Designing an antibody Fv against a Nonomuraea single-strand DNA-binding protein

A protein surface rich in acidic and small polar residues is awkward to bind: it offers little hydrophobic area to bury, and each polar group taken out of water needs a new partner. The site here, on the single-strand DNA-binding protein from Nonomuraea, poses this problem across a strand-loop-strand segment and a neighbouring helix. All structures and binding outcomes below are computational predictions, not measurements.

Target sequence: MDHNDVQLTGKLSGAPEHREMPSGDTQTAWRLVVRRPQPRPRAVVDTIRCVTYDPDVTAFVEGLASGDRMEVSGAIRCRIYGPPHAKVWRYVVEVASATRAPVPAAEAVVTC

Starting Fv: VH: EVQLVESGGGLVKPGGSLKLSCAASGFSFKYYGMSWVRQTPEKRLEWVAMIGAITGPKYYPDSVKGRFTISRDNAKNTLYLQMSSLRSEDTAMYYCARRKNGGTYDYWGQGTLVTVSS VL: DIQMTQSPASQSASLGESVTITCLASQTNDDYRAWYQQKPGKSPQLLIYAADNLADGVPSRFSGSGSGTKFSFKISSLQAEDFVSYYCQQQEDTPATFGGGTKLEIK

Here is the predicted structure of the unmutated complex.
């Protein structure tokens, strides 16, 4: 049995966007900003594209403001677009569950 | 708890009209697709309308297309079915059903009876 | 549209026995198969979704299986409350088609 399991913690960037699928399902997409562990003042981040088809996850993400932290669990998916000689590979995390994540101790000490 | 409560059914003559309502509570109504499913006197289940989440594209089988209109008011958490040009074969119990992703219905209301008879 | 043929239309059985109900679809769509229970005077309730997943709170004596155009629903060790009606359902890119139903009656 093949294994594909992704767990990420990060910040919501921007507002979620919705698209109606031909099946009648609604796809919700958002960007999750995941910080790489680095000791330097400038953090390196990965901006991970997330999608969901679960209305409860959609409702949860819509309840967040940009910059709010969340933990997601799901699977990585790959789509290939374009003509045979110029294919583009795109990856998303398809989220099955999401919850609020706590602010890390280092980020909790923030001056205005 | 998830609740769906239908209303608006009754006795109507052929060619008549009715508007059904379904009051939803206990979940984020706006983000769920919703359907009307009817059960005939012969106990057959028939899908009659579906409306998508949020902006709500609408879908109908040929048997009711042009006669029935599904709609939703997300501010009032209410689903509607406007029925017109009613026929005797439209006699059924009409259920409001919440659509789970993948097209299954995880919660149903109690139903409202529509009888089309002379 | 996908046509669904559910059999049998009625089935008699005794407490503690097992029964199997079958649906034949006119086209293959394994991922969009569901089973519902309906008690007299009540609305349908989801038992099984995505062919073989139990809905929350559904006892393990209920199971779904099958692939292609044929799928099955089994009740092991029948309880008194199981003698009610059952419906299969499928969906593809358009909304649902239901089987004709099976009434399960106690001998």
């Amino acid at each position: 049995m093949d294994h594909n399991d992704v767990q990420l913690t990060g910040k919501l960037s921007g507002a979620p966007e919705h698209r109606e699928m031909p099946s009648g399902d609604t796809q919700t997409a958002w960007r999750l900003v995941v910080r790489r562990p680095q000791p330097r003042p400038r953090a390196v981040v990965d901006t991970i594209r997330c999608v969901t088809y679960d209305p409860d996850v959609t409702a949860f993400v819509e309840g967040l403001a940009s910059g709010d932290r969340m933990e997601v669990s799901g699977a990585i998916r790959c789509r290939i677009y374009g003509p045979p000689h110029a294919k583009v590979w795109r990856y998303v995390v398809e989220v099955a569950s999401a919850t609020r994540a706590p602010v890390p101790a280092a980020e909790a000490v923030v001056t205005c | 708890e998830v609740q769906l409560v239908e209303s608006g059914g009754g006795l109507v003559k052929p060619g008549g009209s009715l508007k059904l309502s379904c009051a939803a509570s206990g979940f984020s109504f706006k983000y769920y697709g919703m359907s009307w499913v009817r059960q005939t006197p012969e106990k057959r289940l028939e899908w009659v309308a579906m409306i998508g989440a949020i902006t709500g594209p609408k879908y109908y089988p040929d048997s009711v297309k042009g006669r029935f209109t599904i709609s939703r008011d997300n501010a009032k958490n209410t689903l509607y079915l406007q029925m017109s040009s009613l026929r005797s074969e439209d006699t059924a119990m009409y259920y409001c059903a919440r659509r789970k992703n993948g097209g299954t219905y995880d919660y149903w209301g109690q139903g409202t009876l529509v009888t089309v008879s002379s | 549209d996908i046509q669904m043929t559910q059999s049998p239309a009625s089935q008699s059985a005794s407490l503690g026995e097992s029964v199997t109900i079958t649906c034949l679809a006119s086209q293959t769509n394994d991922d969009y198969r569901a089973w519902y229970q309906q008690k007299p005077g009540k609305s349908p309730q989801l038992l099984i979704y995505a062919a073989d997943n139990l809905a929350d709170g559904v006892p393990s004596r209920f199971s779904g299986s099958g692939s292609g155009t044929k799928f099955s629903f089994k009740i092991s060790s029948l309880q008194a409350e199981d003698f009610v009606s059952y419906y299969c359902q499928q969906q593809e890119d358009t909304p649902a088609t239901f089987g004709g139903g099976t009434k399960l009656e106690i001998k």

Binder residues are labelled heavy or light, and unlabelled residues belong to the target. Numbering is sequential along each chain and follows no antibody scheme. Each trial applies script-chosen substitutions to the parent, the best design so far, and is judged against it.

Trial 1 makes heavy Y59→R, and the modelled interaction stays about the same. This CDR-H2 tyrosine only grazes E20, M21, P22 and G24, and arginine skims much the same stretch. The added charge forms no salt bridge, which may be why it brings nothing. The parent is kept.

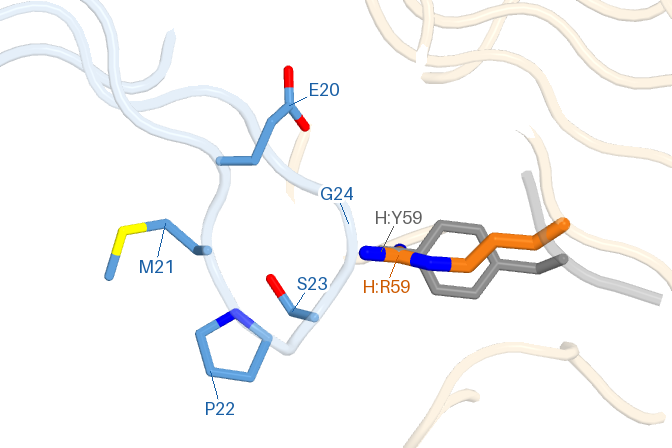
Heavy Y59→R beside target residues E20 to G24, with the old side chain gray, the new one orange and the target residues blue. In every panel, a dashed line is a polar contact in that particular model; the discussion ignores those that don't recur across predictions.

Trial 2 combines heavy K58→T with light D93→G and is predicted to be harmless, though no improvement. Neither residue at heavy 58 holds a contact with the target. In CDR-L3, light D93 brushes P22 and S23, while glycine brushes only S23. Little changes at the interface, and neither substitution is adopted.

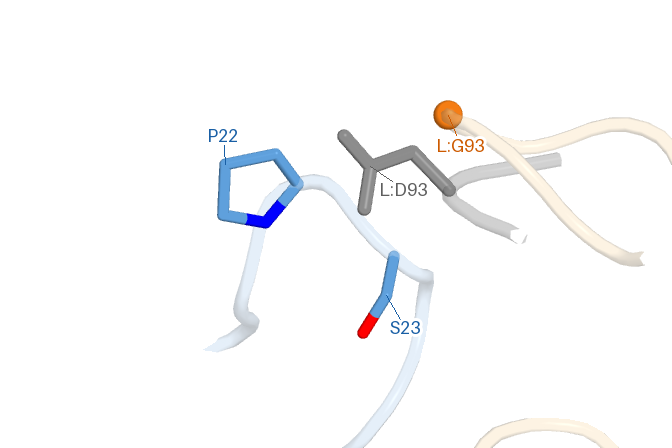
Light D93→G with target P22 and S23.

In trial 3, heavy I54→L and heavy K100→Y are expected to give a much weaker binder. In the parent, heavy I54 of CDR-H2 rests against H18, and heavy K100 of CDR-H3 has no stable partner. The variant cannot be placed reliably on the target, so there are no new contacts to show which substitution is responsible. Both are dropped.

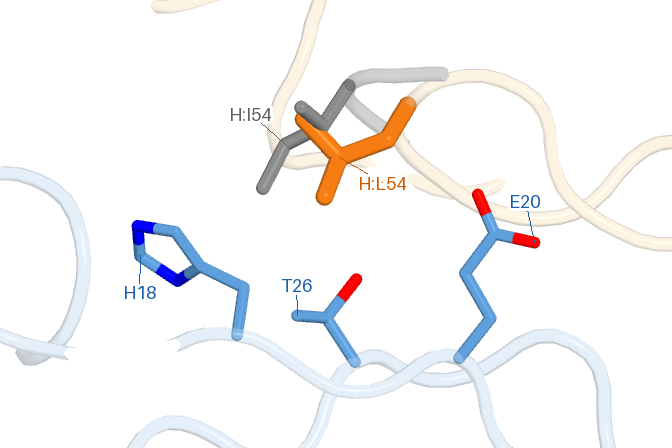
Heavy I54→L with target H18, E20 and T26.

Trial 4, heavy A53→H, is predicted to be very harmful and is discarded. The CDR-H2 alanine lies just within reach of E20 and T26, and with histidine no dependable binding arrangement emerges. A plausible reading is that there is room here for a methyl group but not for a ring.

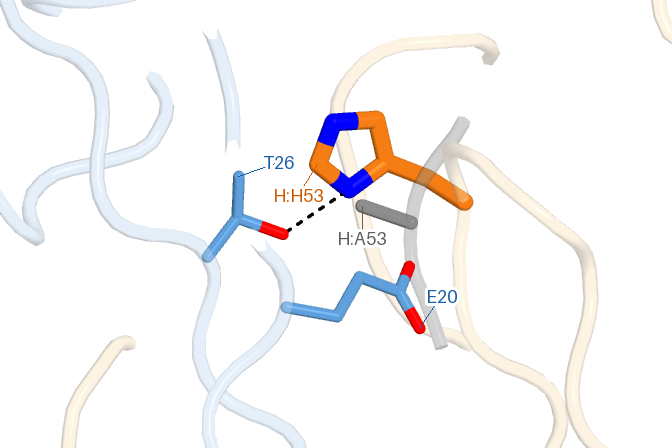
Heavy A53→H with target E20 and T26.

Trial 5 pairs heavy G33→A with heavy K100→Y, leaving the modelled interaction essentially unchanged. Heavy 33 has no lasting contact either way. The new tyrosine hydrogen-bonds to D54 and lies against D54 and P55, but heavy R99 loses its packing with G24 and heavy G102 its backbone hydrogen bond to D25. These gains and losses may cancel, and the parent stays. Tolerance of the tyrosine here makes heavy I54→L the likelier cause of the drop in trial 3.

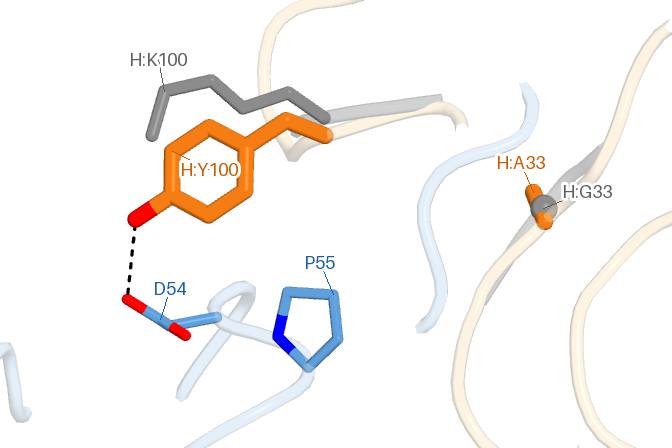
Heavy K100→Y and heavy G33→A with target D54 and P55.

Trial 6 makes heavy S28→P, which is predicted to be helpful. The CDR-H1 serine hardly reaches A59 on the target helix, whereas proline packs against it. A nonpolar ring suits the alanine methyl group, and proline may also steady the loop by restricting its backbone. This design becomes the parent.

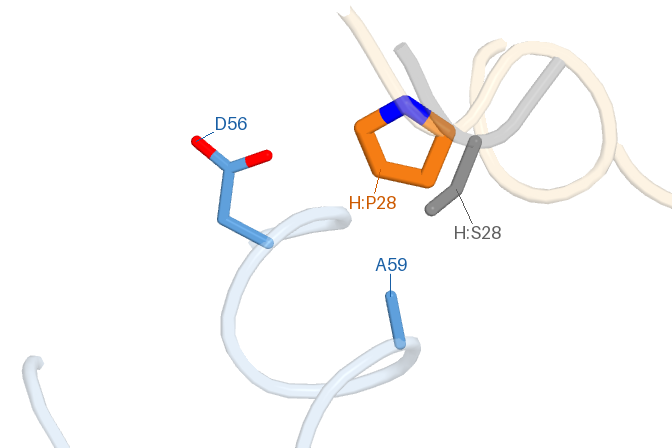
Heavy S28→P with target D56 and A59.

With heavy G102→K and light T94→S in trial 7, the modelled interaction gets stronger. Heavy 102 exchanges a backbone hydrogen bond to D25 for packing against Y53, and light 94 gives up a faint contact with S23. Elsewhere, heavy K100 gains a salt bridge to D56 and light Y32 settles against S23, while heavy R99 loses its hydrogen bond and packing with G24. Lysine's long chain can lie along an aromatic ring and its charge suits an acidic neighbourhood, but its share of the gain is not isolated. Both substitutions are carried forward.

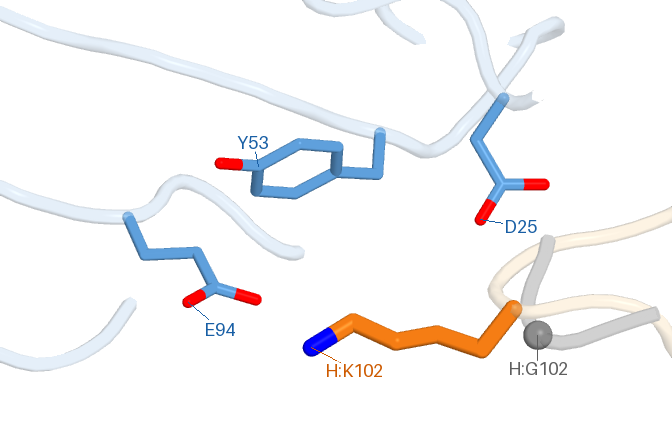
Heavy G102→K with target D25, Y53 and E94.

Trial 8 makes heavy Y31→I, and the result is expected to be a far weaker binder. The CDR-H1 tyrosine spans T58, A59 and E62 along the helix. Isoleucine retains T58 and A59 but misses E62, and heavy P28 comes away from A59. Heavy R98 gains a salt bridge to D56, but heavy D106 also ends up near that like charge. The shorter, branched side chain seems unable to cover the helix as the ring does, and the parent is kept.

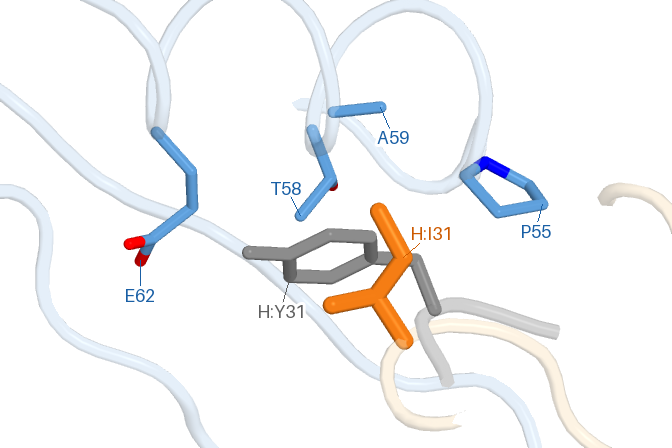
Heavy Y31→I with target P55, T58, A59 and E62.

Heavy P28→R and heavy Y32→H, in trial 9, are together predicted to be very harmful. Arginine still packs against A59. Histidine keeps the tyrosine's contact with P55 but loses its packing and hydrogen bond with D56, and the heavy K100 salt bridge to D56 also disappears. Stripping this aspartate of its partners is a likely cause, although the loss of proline may contribute. Neither change is retained.

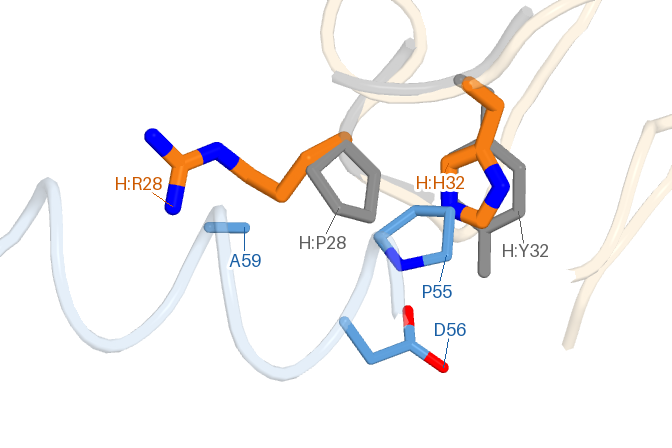
Heavy Y32→H and heavy P28→R with target P55, D56 and A59.

Trial 10 combines heavy A53→L with heavy Y59→Q, and the modelled interaction gets much weaker. Leucine presses against H18 and T26, glutamine only skims the loop where tyrosine packed against G24, and heavy Y32 loses its packing with D56. As in trial 4, bulk at heavy 53 may push the binder out of position, but the glutamine could also be responsible. The parent stands.

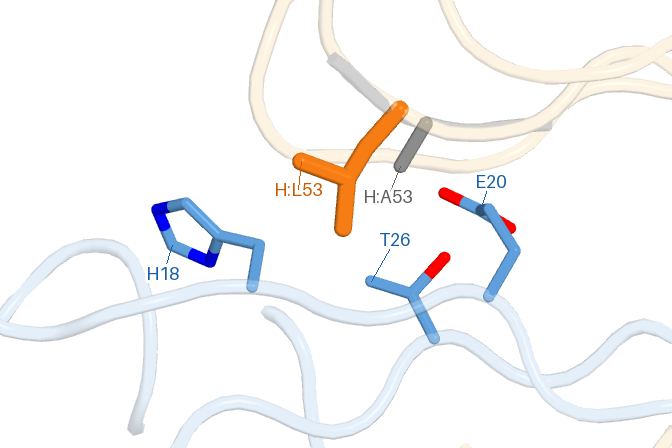
Heavy A53→L with target H18, E20 and T26.

In trial 11, heavy Y31→A with heavy A53→Y is expected to yield a far weaker binder and is rejected. The variant has no trustworthy placement from which to read contacts. It removes the ring covering T58, A59 and E62 and adds one near E20 and T26, so trials 4 and 8 suggest that either change could hurt.

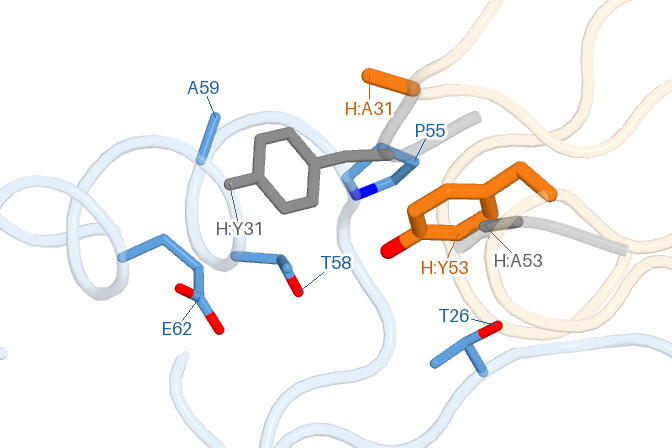
Heavy Y31→A and heavy A53→Y with target T26, P55, T58, A59 and E62.

Trial 12 makes heavy R99→V and light D93→G, a pair predicted to be helpful. The CDR-H3 arginine had a salt bridge with D25 and a hydrogen bond to the S23 backbone. Valine instead packs against G24, and the backbone of heavy K102 gains a hydrogen bond to D25. Light 93 has no settled contact before or after. A compact side chain may let CDR-H3 fit the target loop more closely, outweighing the lost salt bridge. Trial 2 hints that the glycine does little, but it involved another parent and partner substitution. Both changes enter the parent.

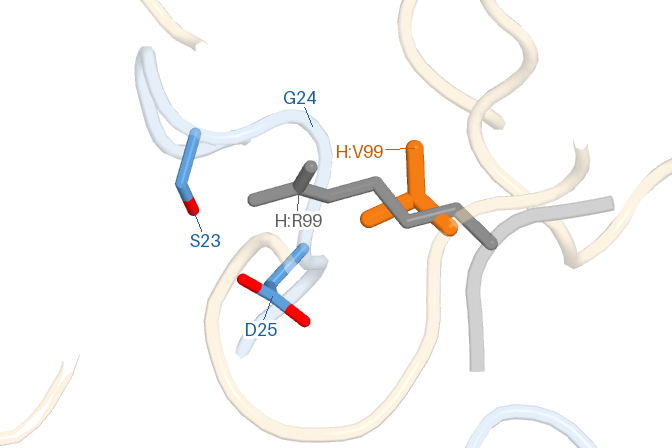
Heavy R99→V with target S23, G24 and D25.

With light P95→Y in trial 13, the modelled interaction gets stronger. The CDR-L3 proline grazes P22 and the tyrosine holds no contact, so local contacts do not explain the gain. Farther off, heavy I54 and heavy T55 now pack against E20, and the heavy I54 backbone hydrogen-bonds to it. Heavy P57 leaves E20, and heavy K100 loses its salt bridge with D56. The effect is probably indirect, perhaps a shift in how the loops sit. The tyrosine is carried forward.

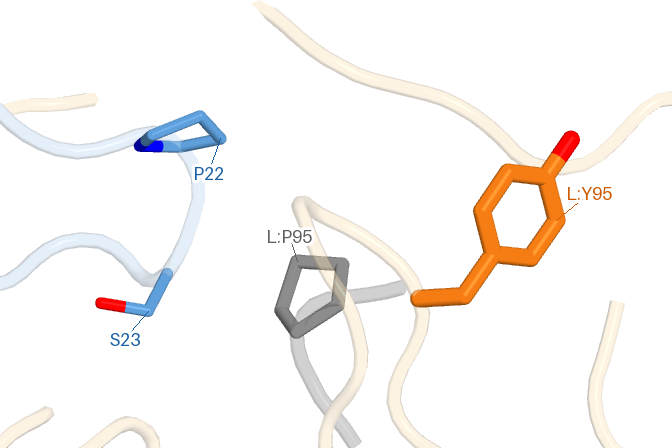
Light P95→Y with target P22 and S23.

Trial 14, heavy K100→N, is predicted to be very harmful. In the current parent this lysine forms a salt bridge with D54 and packs against P55. Asparagine makes only glancing contact with D25, Y53 and P55, and the heavy I54 backbone loses its hydrogen bond to E20. A short, neutral amide apparently lacks the reach and charge to engage D54, and the lysine stays.

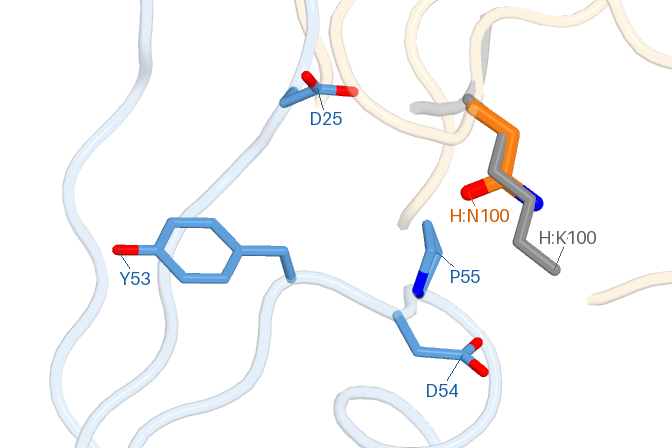
Heavy K100→N with target D25, Y53, D54 and P55.

Trial 15 combines heavy M50→L with heavy T55→N and is expected to bind about as well as the parent. Leucine keeps methionine's packing against G24 and adds S23. Asparagine loses threonine's hydrogen bonding and packing with E20, heavy I54 also lets go of E20, and light S94 leaves P22. However, the heavy A53 backbone now hydrogen-bonds to E20 and heavy P57 packs against it, which may compensate. The parent is unchanged.

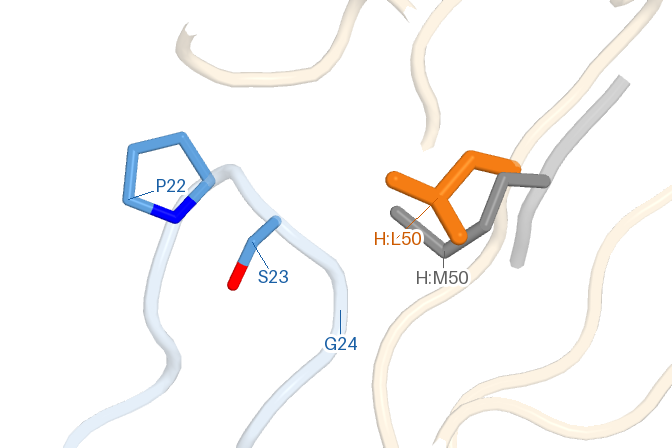
Heavy M50→L with target P22, S23 and G24.

In trial 16, heavy G33→D and heavy T55→D make the modelled interaction much weaker. Heavy D33 only brushes G24 and T26, and heavy M50 loses its packing with G24. Heavy 54 and heavy 55 both lose their hold on E20, this time with no replacement. Repulsion between the new carboxylates and the acidic site is a reasonable explanation, though their separate effects are unknown. Both are dropped.

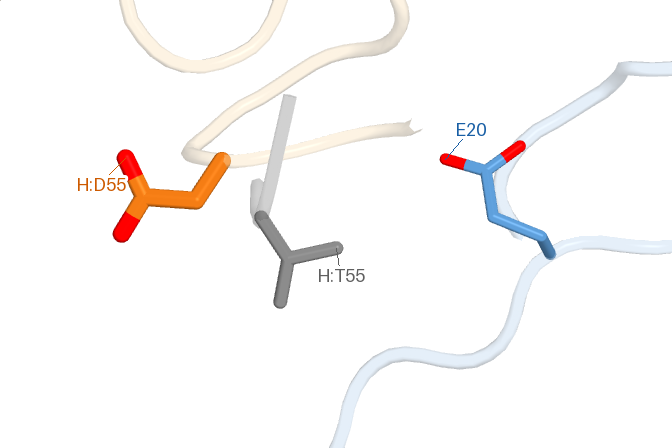
Heavy T55→D with target E20.

Trial 17 makes heavy Y31→W, which is predicted to be harmless but no better. Tryptophan covers T58, A59 and E62 as tyrosine does and also reaches H18, while heavy I54 gains packing with T26. Either aromatic ring appears sufficient to span the helix, and the extra contacts bring no evident benefit. The tyrosine is kept.

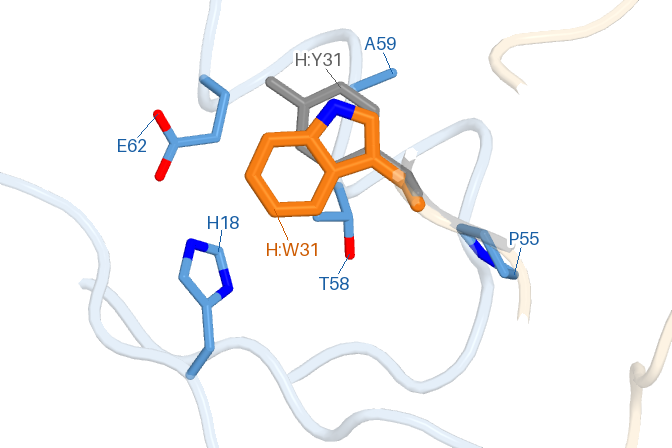
Heavy Y31→W with target H18, P55, T58, A59 and E62.

The best design overall comes from trial 13. It carries heavy S28→P, R99→V and G102→K, with light D93→G, T94→S and P95→Y. It is expected to be a much stronger binder than the starting Fv, and its interface is predicted with confidence.

Final Fv: VH: EVQLVESGGGLVKPGGSLKLSCAASGFPFKYYGMSWVRQTPEKRLEWVAMIGAITGPKYYPDSVKGRFTISRDNAKNTLYLQMSSLRSEDTAMYYCARVKNKGTYDYWGQGTLVTVSS VL: DIQMTQSPASQSASLGESVTITCLASQTNDDYRAWYQQKPGKSPQLLIYAADNLADGVPSRFSGSGSGTKFSFKISSLQAEDFVSYYCQQQEGSYATFGGGTKLEIK

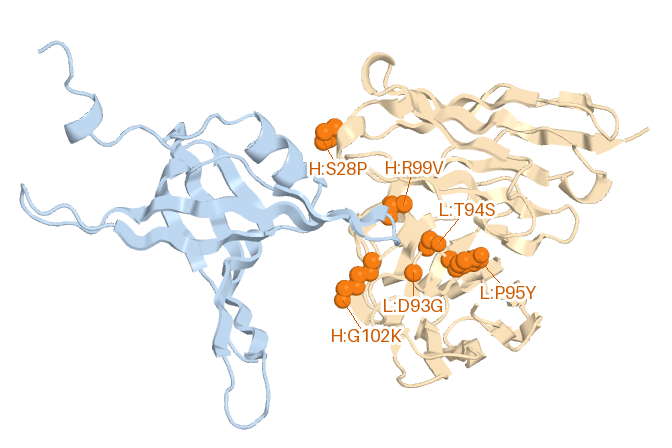
The whole final complex, with the target pale blue, the binder pale orange and the side chains that differ from the start as orange spheres.

The predictions favor a binder that covers the helix with rings and supplies partners for the target's carboxylates. On the helix, that means proline at heavy 28 against A59, a large aromatic at heavy 31 reaching from T58 to E62, and tyrosine at heavy 32 lying against P55 and hydrogen-bonding to D56. Heavy 100 calls for a side chain long enough to engage D54 and P55: lysine serves, and tyrosine is tolerated in the starting background.

On the strands and loop, the predictions favor close packing and backbone hydrogen bonds. Heavy V99 and heavy M50 lay nonpolar side chains against G24, while the backbone of heavy 101 to 103 bonds to D25. Heavy I54 covers H18 and, with heavy T55, holds E20. Heavy Y59 and light S94 pack against P22, light Q91 meets S23, and light G93 pairs with the S23 backbone. Tyrosine at light 95 is favored, apparently for an indirect effect.

The predictions argue against bulk at heavy 53, a smaller aliphatic residue at heavy 31 and a short neutral one at heavy 100. On the less certain evidence of paired substitutions, they also disfavor leucine at heavy 54, histidine at heavy 32, and added negative charge at heavy 33 and 55, facing an already acidic surface.